Client: An isoleucine sits almost at the tip of my target's chain, on the edge of a patch rich in leucines. The target is a bacterial leucine-rich repeat domain-containing protein.

Its sequence is: MIKLRNNRISKILGLSKLKDLATLTLSDNEISKIEGLGALTNLKSLVLDGNKITKIEGLGNLSNLNKLQLNNNNITEIKGLENSTELKILTLGGNPINPNLIEKLGGLDDKGYAYDPQKFVNYCR

My starting minibinder is: NFSQDFDFSKVSKKSKGLMYIAAAGMLVAAGEREGARELLKEAPKEIREAAKKDPELKKYLEKIERAAQ

Folding the sequences together gives this model.
Amino acid sequence: MIKLRNNRISKILGLSKLKDLATLTLSDNEISKIEGLGALTNLKSLVLDGNKITKIEGLGNLSNLNKLQLNNNNITEIKGLENSTELKILTLGGNPINPNLIEKLGGLDDKGYAYDPQKFVNYCR
Amino acid sequence: NFSQDFDFSKVSKKSKGLMYIAAAGMLVAAGEREGARELLKEAPKEIREAAKKDPELKKYLEKIERAAQ
Repeated sequence: MIKLRNNRISKILGLSKLKDLATLTLSDNEISKIEGLGALTNLKSLVLDGNKITKIEGLGNLSNLNKLQLNNNNITEIKGLENSTELKILTLGGNPINPNLIEKLGGLDDKGYAYDPQKFVNYCR
Repeated sequence: NFSQDFDFSKVSKKSKGLMYIAAAGMLVAAGEREGARELLKEAPKEIREAAKKDPELKKYLEKIERAAQ
């Protein structure tokens, strides 16, 4: 378990040998691109709240991902979730996403949690 | 603020050093030199053991250590 919250990290790197990693927390950093995670096929929890992320991407190999937190980023589109079929917790609050699309997909609660994460996943297919 | 909530009872015996090297590397790349130095001090034996068997990782660790000075 690695937790590197509240630093100035701008790049996700050096993780390719950590194949057993189940939880990665990088909240409140300066990450703009989701990358470098492809080897983490056992990852269940990815927390990236409070970064500079513009696109949901780089998750294709994370088939065990259960929790994805992306509150307070710069995400504009719902895409890149098509392989996240085990996802049970998704946050997307505080992102510049079309509010009508958010409502169509079941909405977010007042803390940014999707009421139905799989609607967002299925929209990406 | 780092969380130090590592549960190493469930981590593979060699993974601890790898986790610290990766974390220190990301901190160095971010200019967080003091944070990287503190991580490198927390598990020095595990870090050296992980790098000992992997020449590429050993070179990376040496780069991190220099940059964290």

How do they meet?

Consultant: The structures and binding changes here are all computed predictions, not laboratory measurements. That isoleucine, target I2, touches binder F6 and A23. The binder's first helix covers target L4, I9, L13, G14 and L18, while binder D54 forms a salt bridge with target K17.

Client: Is the interaction likely to be reinforced by the binder mutations L18F/E32F?

Consultant: No, it is predicted to be undermined. Binder L18, in the first helix, rests against target K17 and L18, while loop residue E32 grazes target N7 and R8. The variant has no reliable placement, so neither new ring can be singled out.

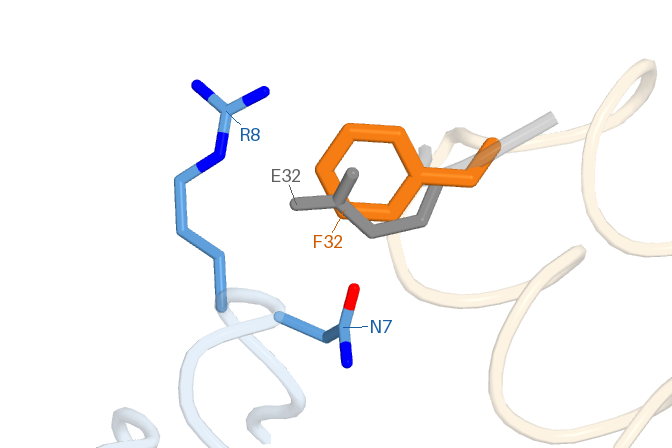
E32F beside target N7 and R8, with the old side chain gray, the new one orange and target residues blue. Only one of the repeated predictions is pictured each time, with dashes for its possible hydrogen bonds; a bond that most other predictions lack is treated as absent in the text.

Client: What does M19A do to the strength of the complex?

Consultant: It strengthens it in the prediction, giving the best design so far. Alanine keeps this first-helix position's contact with target L18, and binder Y20 gains a hydrogen bond to the backbone of target M1. Trimming the methionine may let the helix settle better.

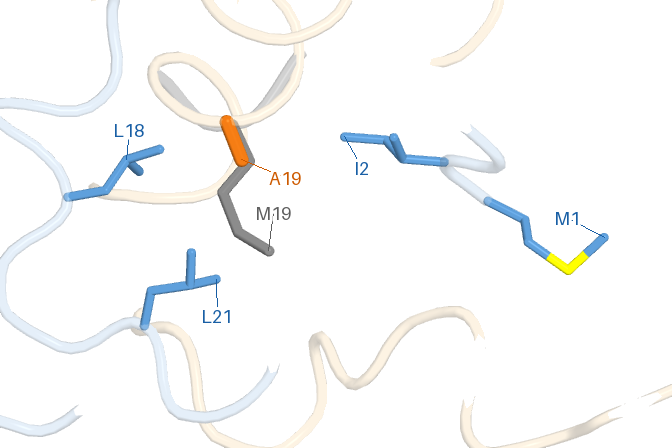
M19A with target M1, I2, L18 and L21.

Client: With M19A kept, is G25N/A30L affinity-enhancing, affinity-reducing or neutral?

Consultant: Strongly affinity-reducing, by prediction. In the first helix, G25 skims target L13 and A30 lies against target R8 and I9. Enlarging both may crowd the interface, but no dependable arrangement emerges to confirm that.

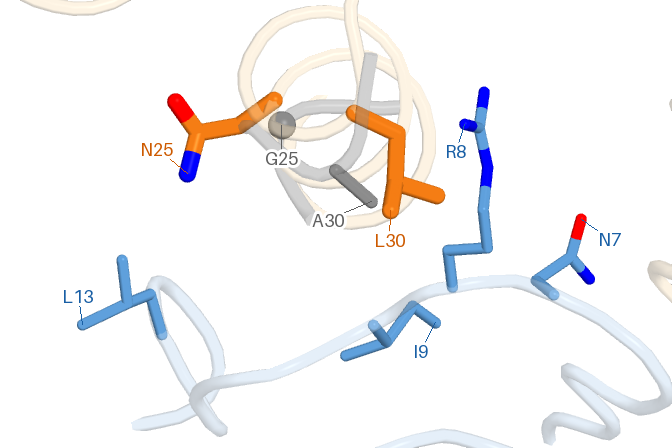
G25N/A30L with target N7, R8, I9 and L13.

Client: Is binding diminished or enhanced in the M26L/L27D variant?

Consultant: Predicted binding is greatly diminished, with no clear docking position. Binder M26 ordinarily reaches target I9, I12, L13 and L15, and binder L27 meets target L4, N7 and I9. Burying aspartate on this mostly oily surface is probably costly, and leucine may lack methionine's reach.

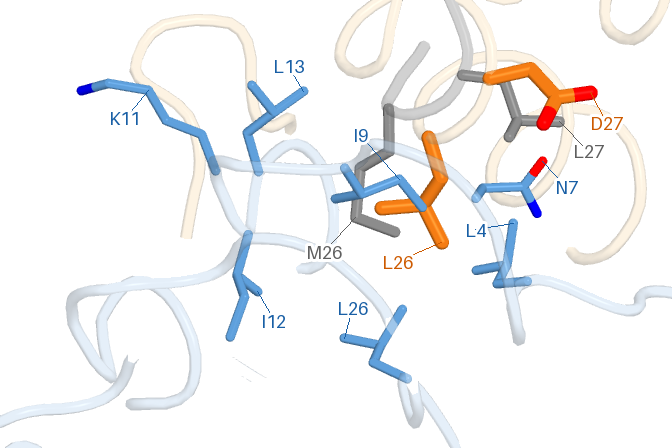
M26L/L27D laid onto the earlier pose, near target L4, N7, I9, I12 and L13.

Client: Is F6M/M26F likely to make the binder stickier?

Consultant: No, it is expected to be far less sticky, and its placement becomes uncertain. The swap removes the binder strand's ring beside target I2 and puts a rigid ring where flexible M26 fits among target I9, I12 and L13. Both positions stay hydrophobic, which suggests that shape matters.

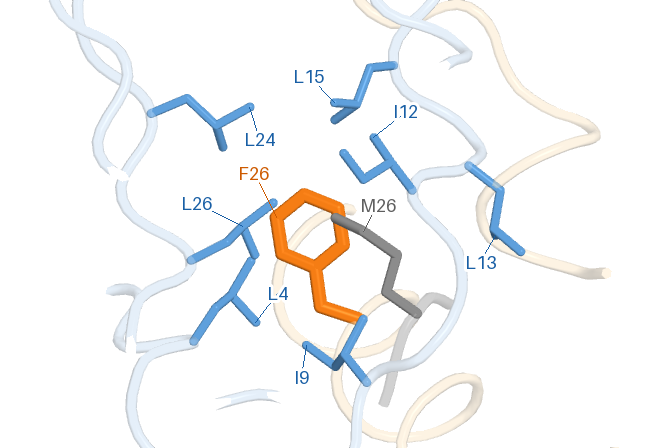
M26F laid onto the earlier pose, near target L4, I9, I12, L13 and L15.

Client: How would binding shift if the binder took on K10V/S12P?

Consultant: It is predicted to weaken sharply. Loop position 10 only brushes the target either way, but binder S12 hydrogen-bonds to target D20 through both backbone and side chain. Proline has neither an amide hydrogen nor a hydroxyl and merely leans on D20. That loss may outweigh a new backbone hydrogen bond from binder F6 to target T25.

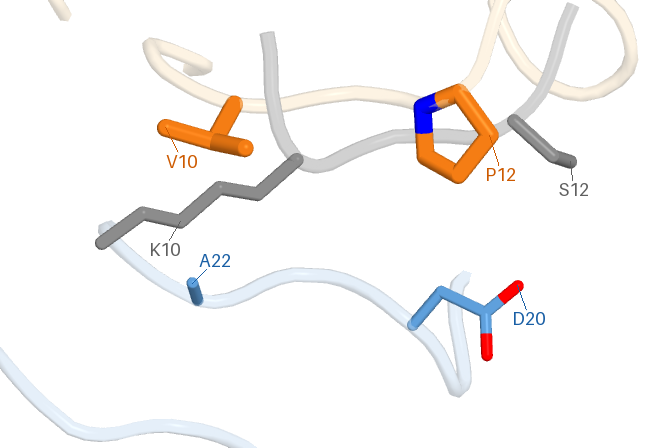
K10V/S12P with target D20 and A22.

Client: Is K14Q/G25I likely to reinforce the interaction?

Consultant: Yes, the modelled interaction is reinforced, and both mutations carry forward. In the first helix, I25 now presses on target L13, while position 14 has no lasting contact before or after. Binder F2 and S3 settle against target I2, with F2 pairing backbone to backbone, although binder F8, A19 and Y20 each give up a contact. The trial doesn't separate the two mutations.

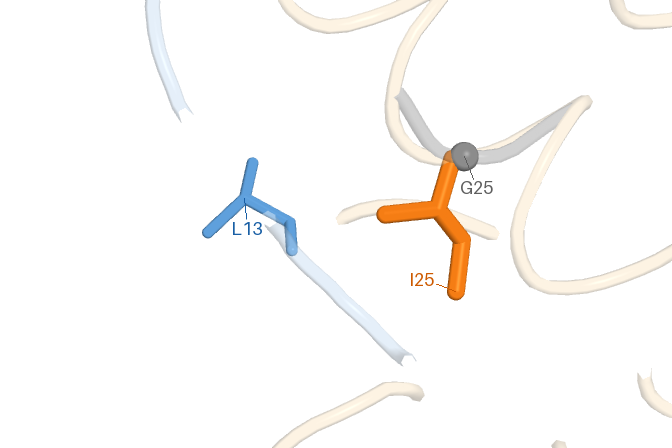
G25I beside target L13.

Client: What does I25G/L27F do to the strength of the complex?

Consultant: It weakens the predicted complex. Glycine gives up most of the contact with target L13, while F27 meets the same target L4, N7 and I9 as leucine. Binder F2 and S3 also leave target I2, and regained contacts at binder F8 and A19 apparently don't compensate.

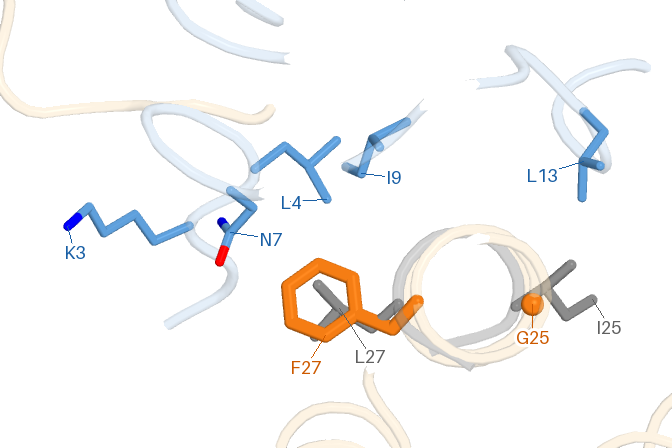
I25G/L27F with target K3, L4, N7, I9 and L13.

Client: How would you classify the effect of L27F/G35R on affinity?

Consultant: Affinity-enhancing, as computed, so this becomes the best design so far. F27 lies on target N7 and I9, and binder M26 picks up target L4 as binder positions 23 and 27 release it. From the second helix, R35 hydrogen-bonds to target N7, where glycine made no steady contact. Arginine's reach plausibly helps, though the ring may contribute too.

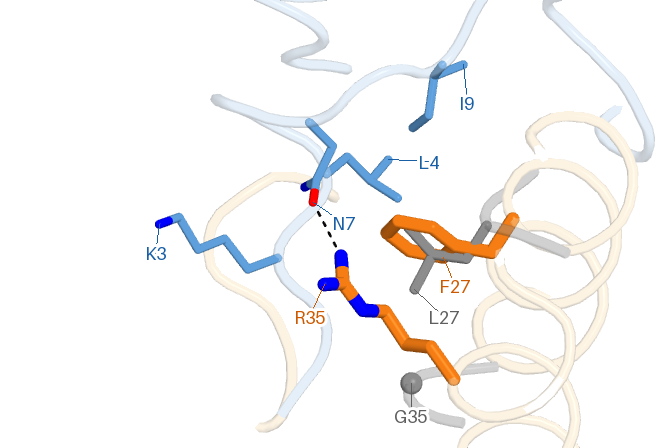
L27F/G35R with target K3, L4, N7 and I9.

Client: Does Q4K leave binding diminished or enhanced?

Consultant: Greatly diminished, the prediction says. Binder Q4, in the opening loop, makes backbone hydrogen bonds with target I2 and R5, whereas lysine hardly reaches R5. The binder shifts, its F2 leaves target I2, and its D5 loses a bond to target L4. Repulsion between lysine and target R5 is one possible cause.

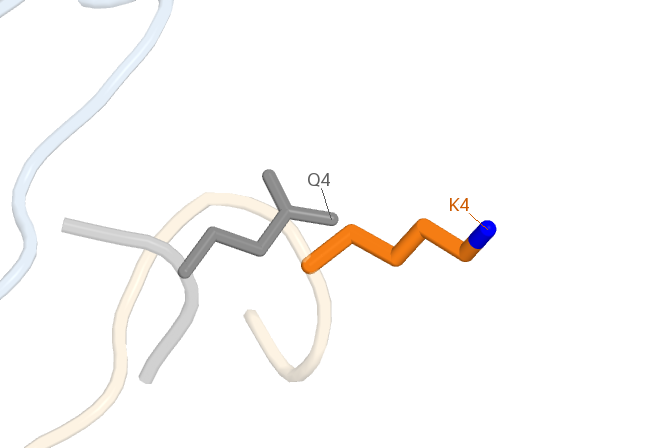
Q4K, with the old binder laid onto the new pose.

Client: Is D7Y/A22Q likely to make the binder stickier?

Consultant: No, far less sticky in the prediction, with no convincing bound arrangement. Binder D7 pairs its strand backbone with target A22 and T23, and the binder's own A22 sits against target G14. Tyrosine might disturb the pairing, or glutamine might not fit beneath the helix.

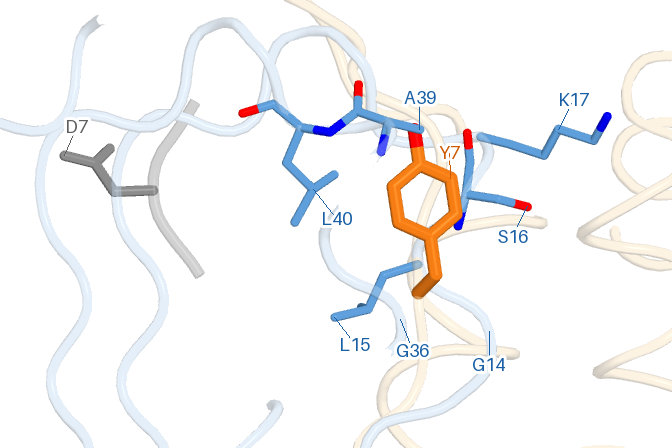
D7Y laid onto the earlier pose, near target G14, L15, S16 and K17.

Client: How would binding shift with A23M/F27L?

Consultant: It is expected to weaken greatly. In the first helix, M23 touches target L4 as well as I2, while L27 keeps target N7 but loses I9. The binder moves, breaking the bonds from its F2 and D5 to the backbone of target I2 and L4. Methionine may act as a wedge, but its effect isn't isolated.

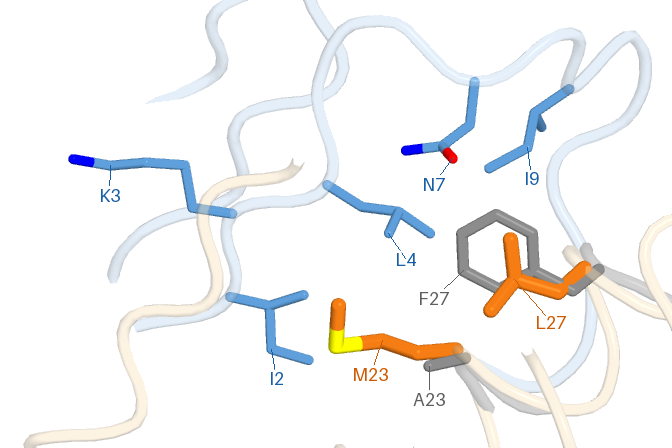
A23M/F27L with target I2, K3, L4, N7 and I9.

Client: Is the interaction likely to be reinforced by A68L?

Consultant: No, it is predicted to be badly undermined. Neither residue at this fourth-helix position holds any steady contact with the target. Among other changes, binder F2 loses its backbone bond with target I2, while binder E56 gains a salt bridge to target K17. The contacts don't explain so large a drop.

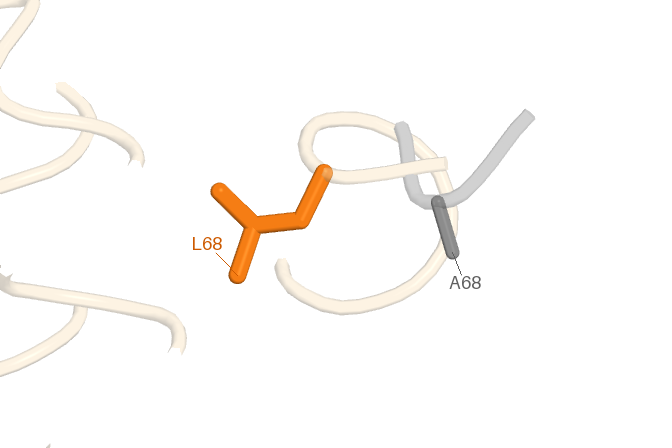
A68L, with the old binder laid onto the new pose.

Client: What does D5N/R35E do to the strength of the complex?

Consultant: It severely weakens the modelled complex, leaving no trustworthy fit. Binder loop residue D5 forms a salt bridge with target R5 and hydrogen-bonds to the backbone of target L4, R5 and T25. Asparagine removes its charge, while glutamate replaces the arginine that bonds to target N7. Either could be costly.

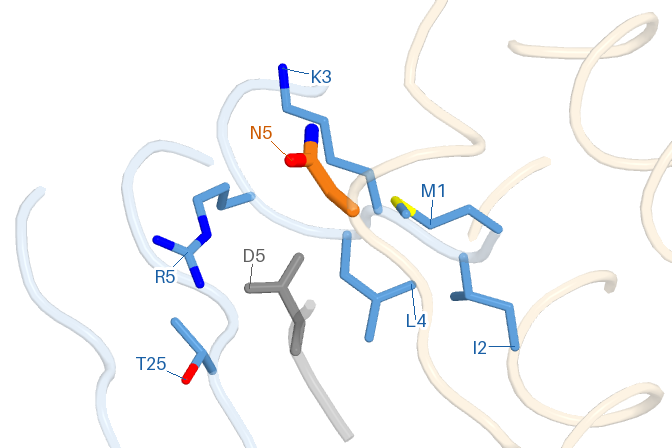
D5N laid onto the earlier pose, near target K3, L4, R5 and T25.

Client: Is S9Y/Y20M affinity-enhancing, affinity-reducing or neutral?

Consultant: Strongly affinity-reducing, as modelled. Binder loop residue S9 pairs with the backbone of target D20, and first-helix Y20 covers target I2. Neither replacement stays in contact. The binder also shifts and loses its D5 salt bridge to target R5, so the disruption seems to spread along the opening segment.

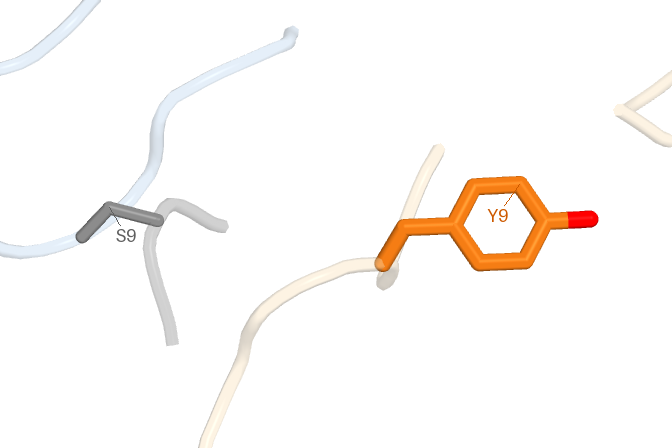
S9Y, with the old binder laid onto the new pose.

Client: Is binding diminished or enhanced in the D5L/A22R variant?

Consultant: Computed binding is greatly diminished, and the binder finds no reliable seat. Leucine cannot reproduce aspartate's salt bridge to target R5 or its side-chain hydrogen bonds. Arginine brings bulk and charge to where alanine meets target G14, so both mutations are suspects.

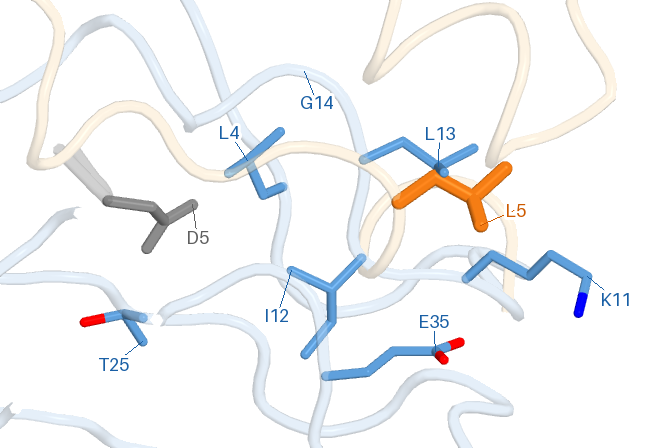
D5L laid onto the earlier pose, near target L4, I12, L13, G14 and T25.

Client: Is A22M/Y60L likely to make the binder stickier?

Consultant: No, it is predicted to be much less sticky, with its position unresolved. The mutations replace the alanine against target G14 and the fourth-helix ring against target L13. Glutamine, arginine and methionine all fare poorly at binder position 22, suggesting limited room, though each comes with another mutation.

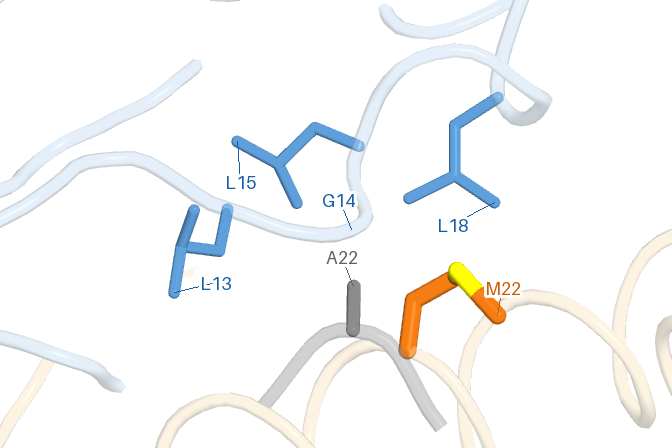
A22M with target L13, G14, L15 and L18.

Client: How would binding shift if the binder took on V11S/I25G?

Consultant: It is predicted to strengthen, making this the best design so far. Loop position 11 has no stable contact either way, and binder positions 25 and 60 lose their packing against target L13. However, binder A22 moves from target G14 to L18, and binder Y20 and E42 gain hydrogen bonds to the backbone of target M1. Since I25G also appears in a losing pair, its effect probably depends on context.

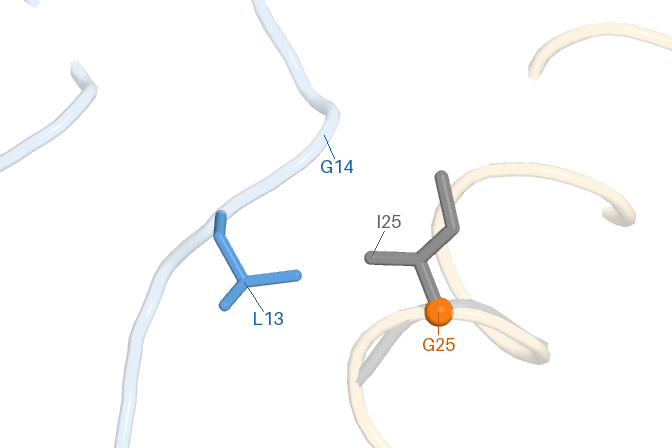
I25G with target L13 and G14.

Client: Is L18Q/E42A likely to reinforce the interaction?

Consultant: No, the predicted interaction is heavily undermined. Binder Q18 still touches target K17 and L18, but is more polar than leucine. In the second helix, A42 loses glutamate's bond to target M1. Binder F2 also loses its backbone pairing with target I2, and binder A22 leaves target L18. Either mutation could be responsible.

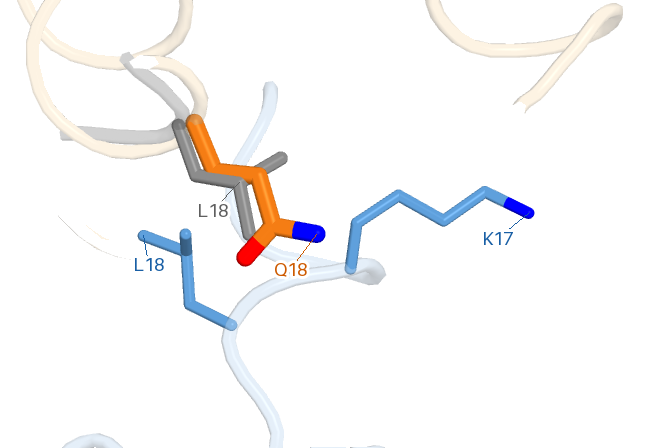
L18Q with target K17 and L18.

Client: Which design is best overall?

Consultant: The one from the V11S/I25G trial. It carries V11S/K14Q/M19A/L27F/G35R, with position 25 back at glycine. Its predicted binding is far better than the start's, and its interface is modelled with confidence.

Its sequence is: NFSQDFDFSKSSKQSKGLAYIAAAGMFVAAGERERARELLKEAPKEIREAAKKDPELKKYLEKIERAAQ

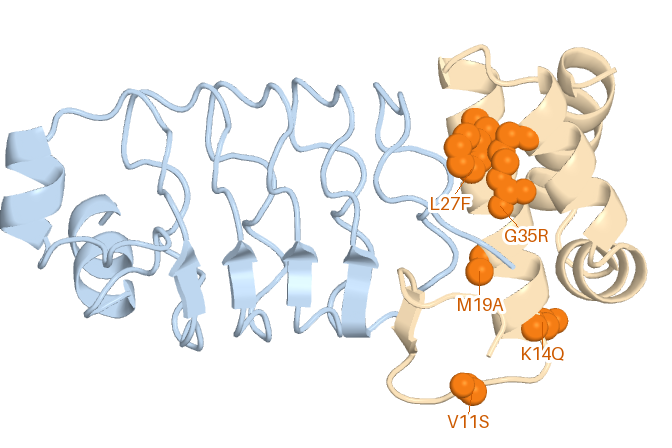
The final complex, with the target pale blue, the binder pale orange and side chains that differ from the start as orange spheres.

Client: What does this target want from a binder?

Consultant: The predictions favor an extended segment that pairs with the target's backbone: binder F2 with target I2, D5 with target T25, D7 with target A22 and T23, and S9 with target D20. Along it, they favor aspartate at position 5 facing target R5, and aromatic F6 and F8 against target L18 and L21.

They also favor a hydrophobic helix face, with leucine at binder position 18, flexible methionine at 26, phenylalanine at 27 when accompanied by R35, and small alanines at 19, 22 and 23. Around the rim, binder Y20 and E42 bond to the backbone of target M1, while binder D54 and E56 pair with target K17.

They argue against bulk at binder positions 22 and 23, lysine at 4, proline at 12, aspartate at 27 and losing the charge at 5. Apart from Q4K, those warnings rest on paired mutations, so each remains an inference.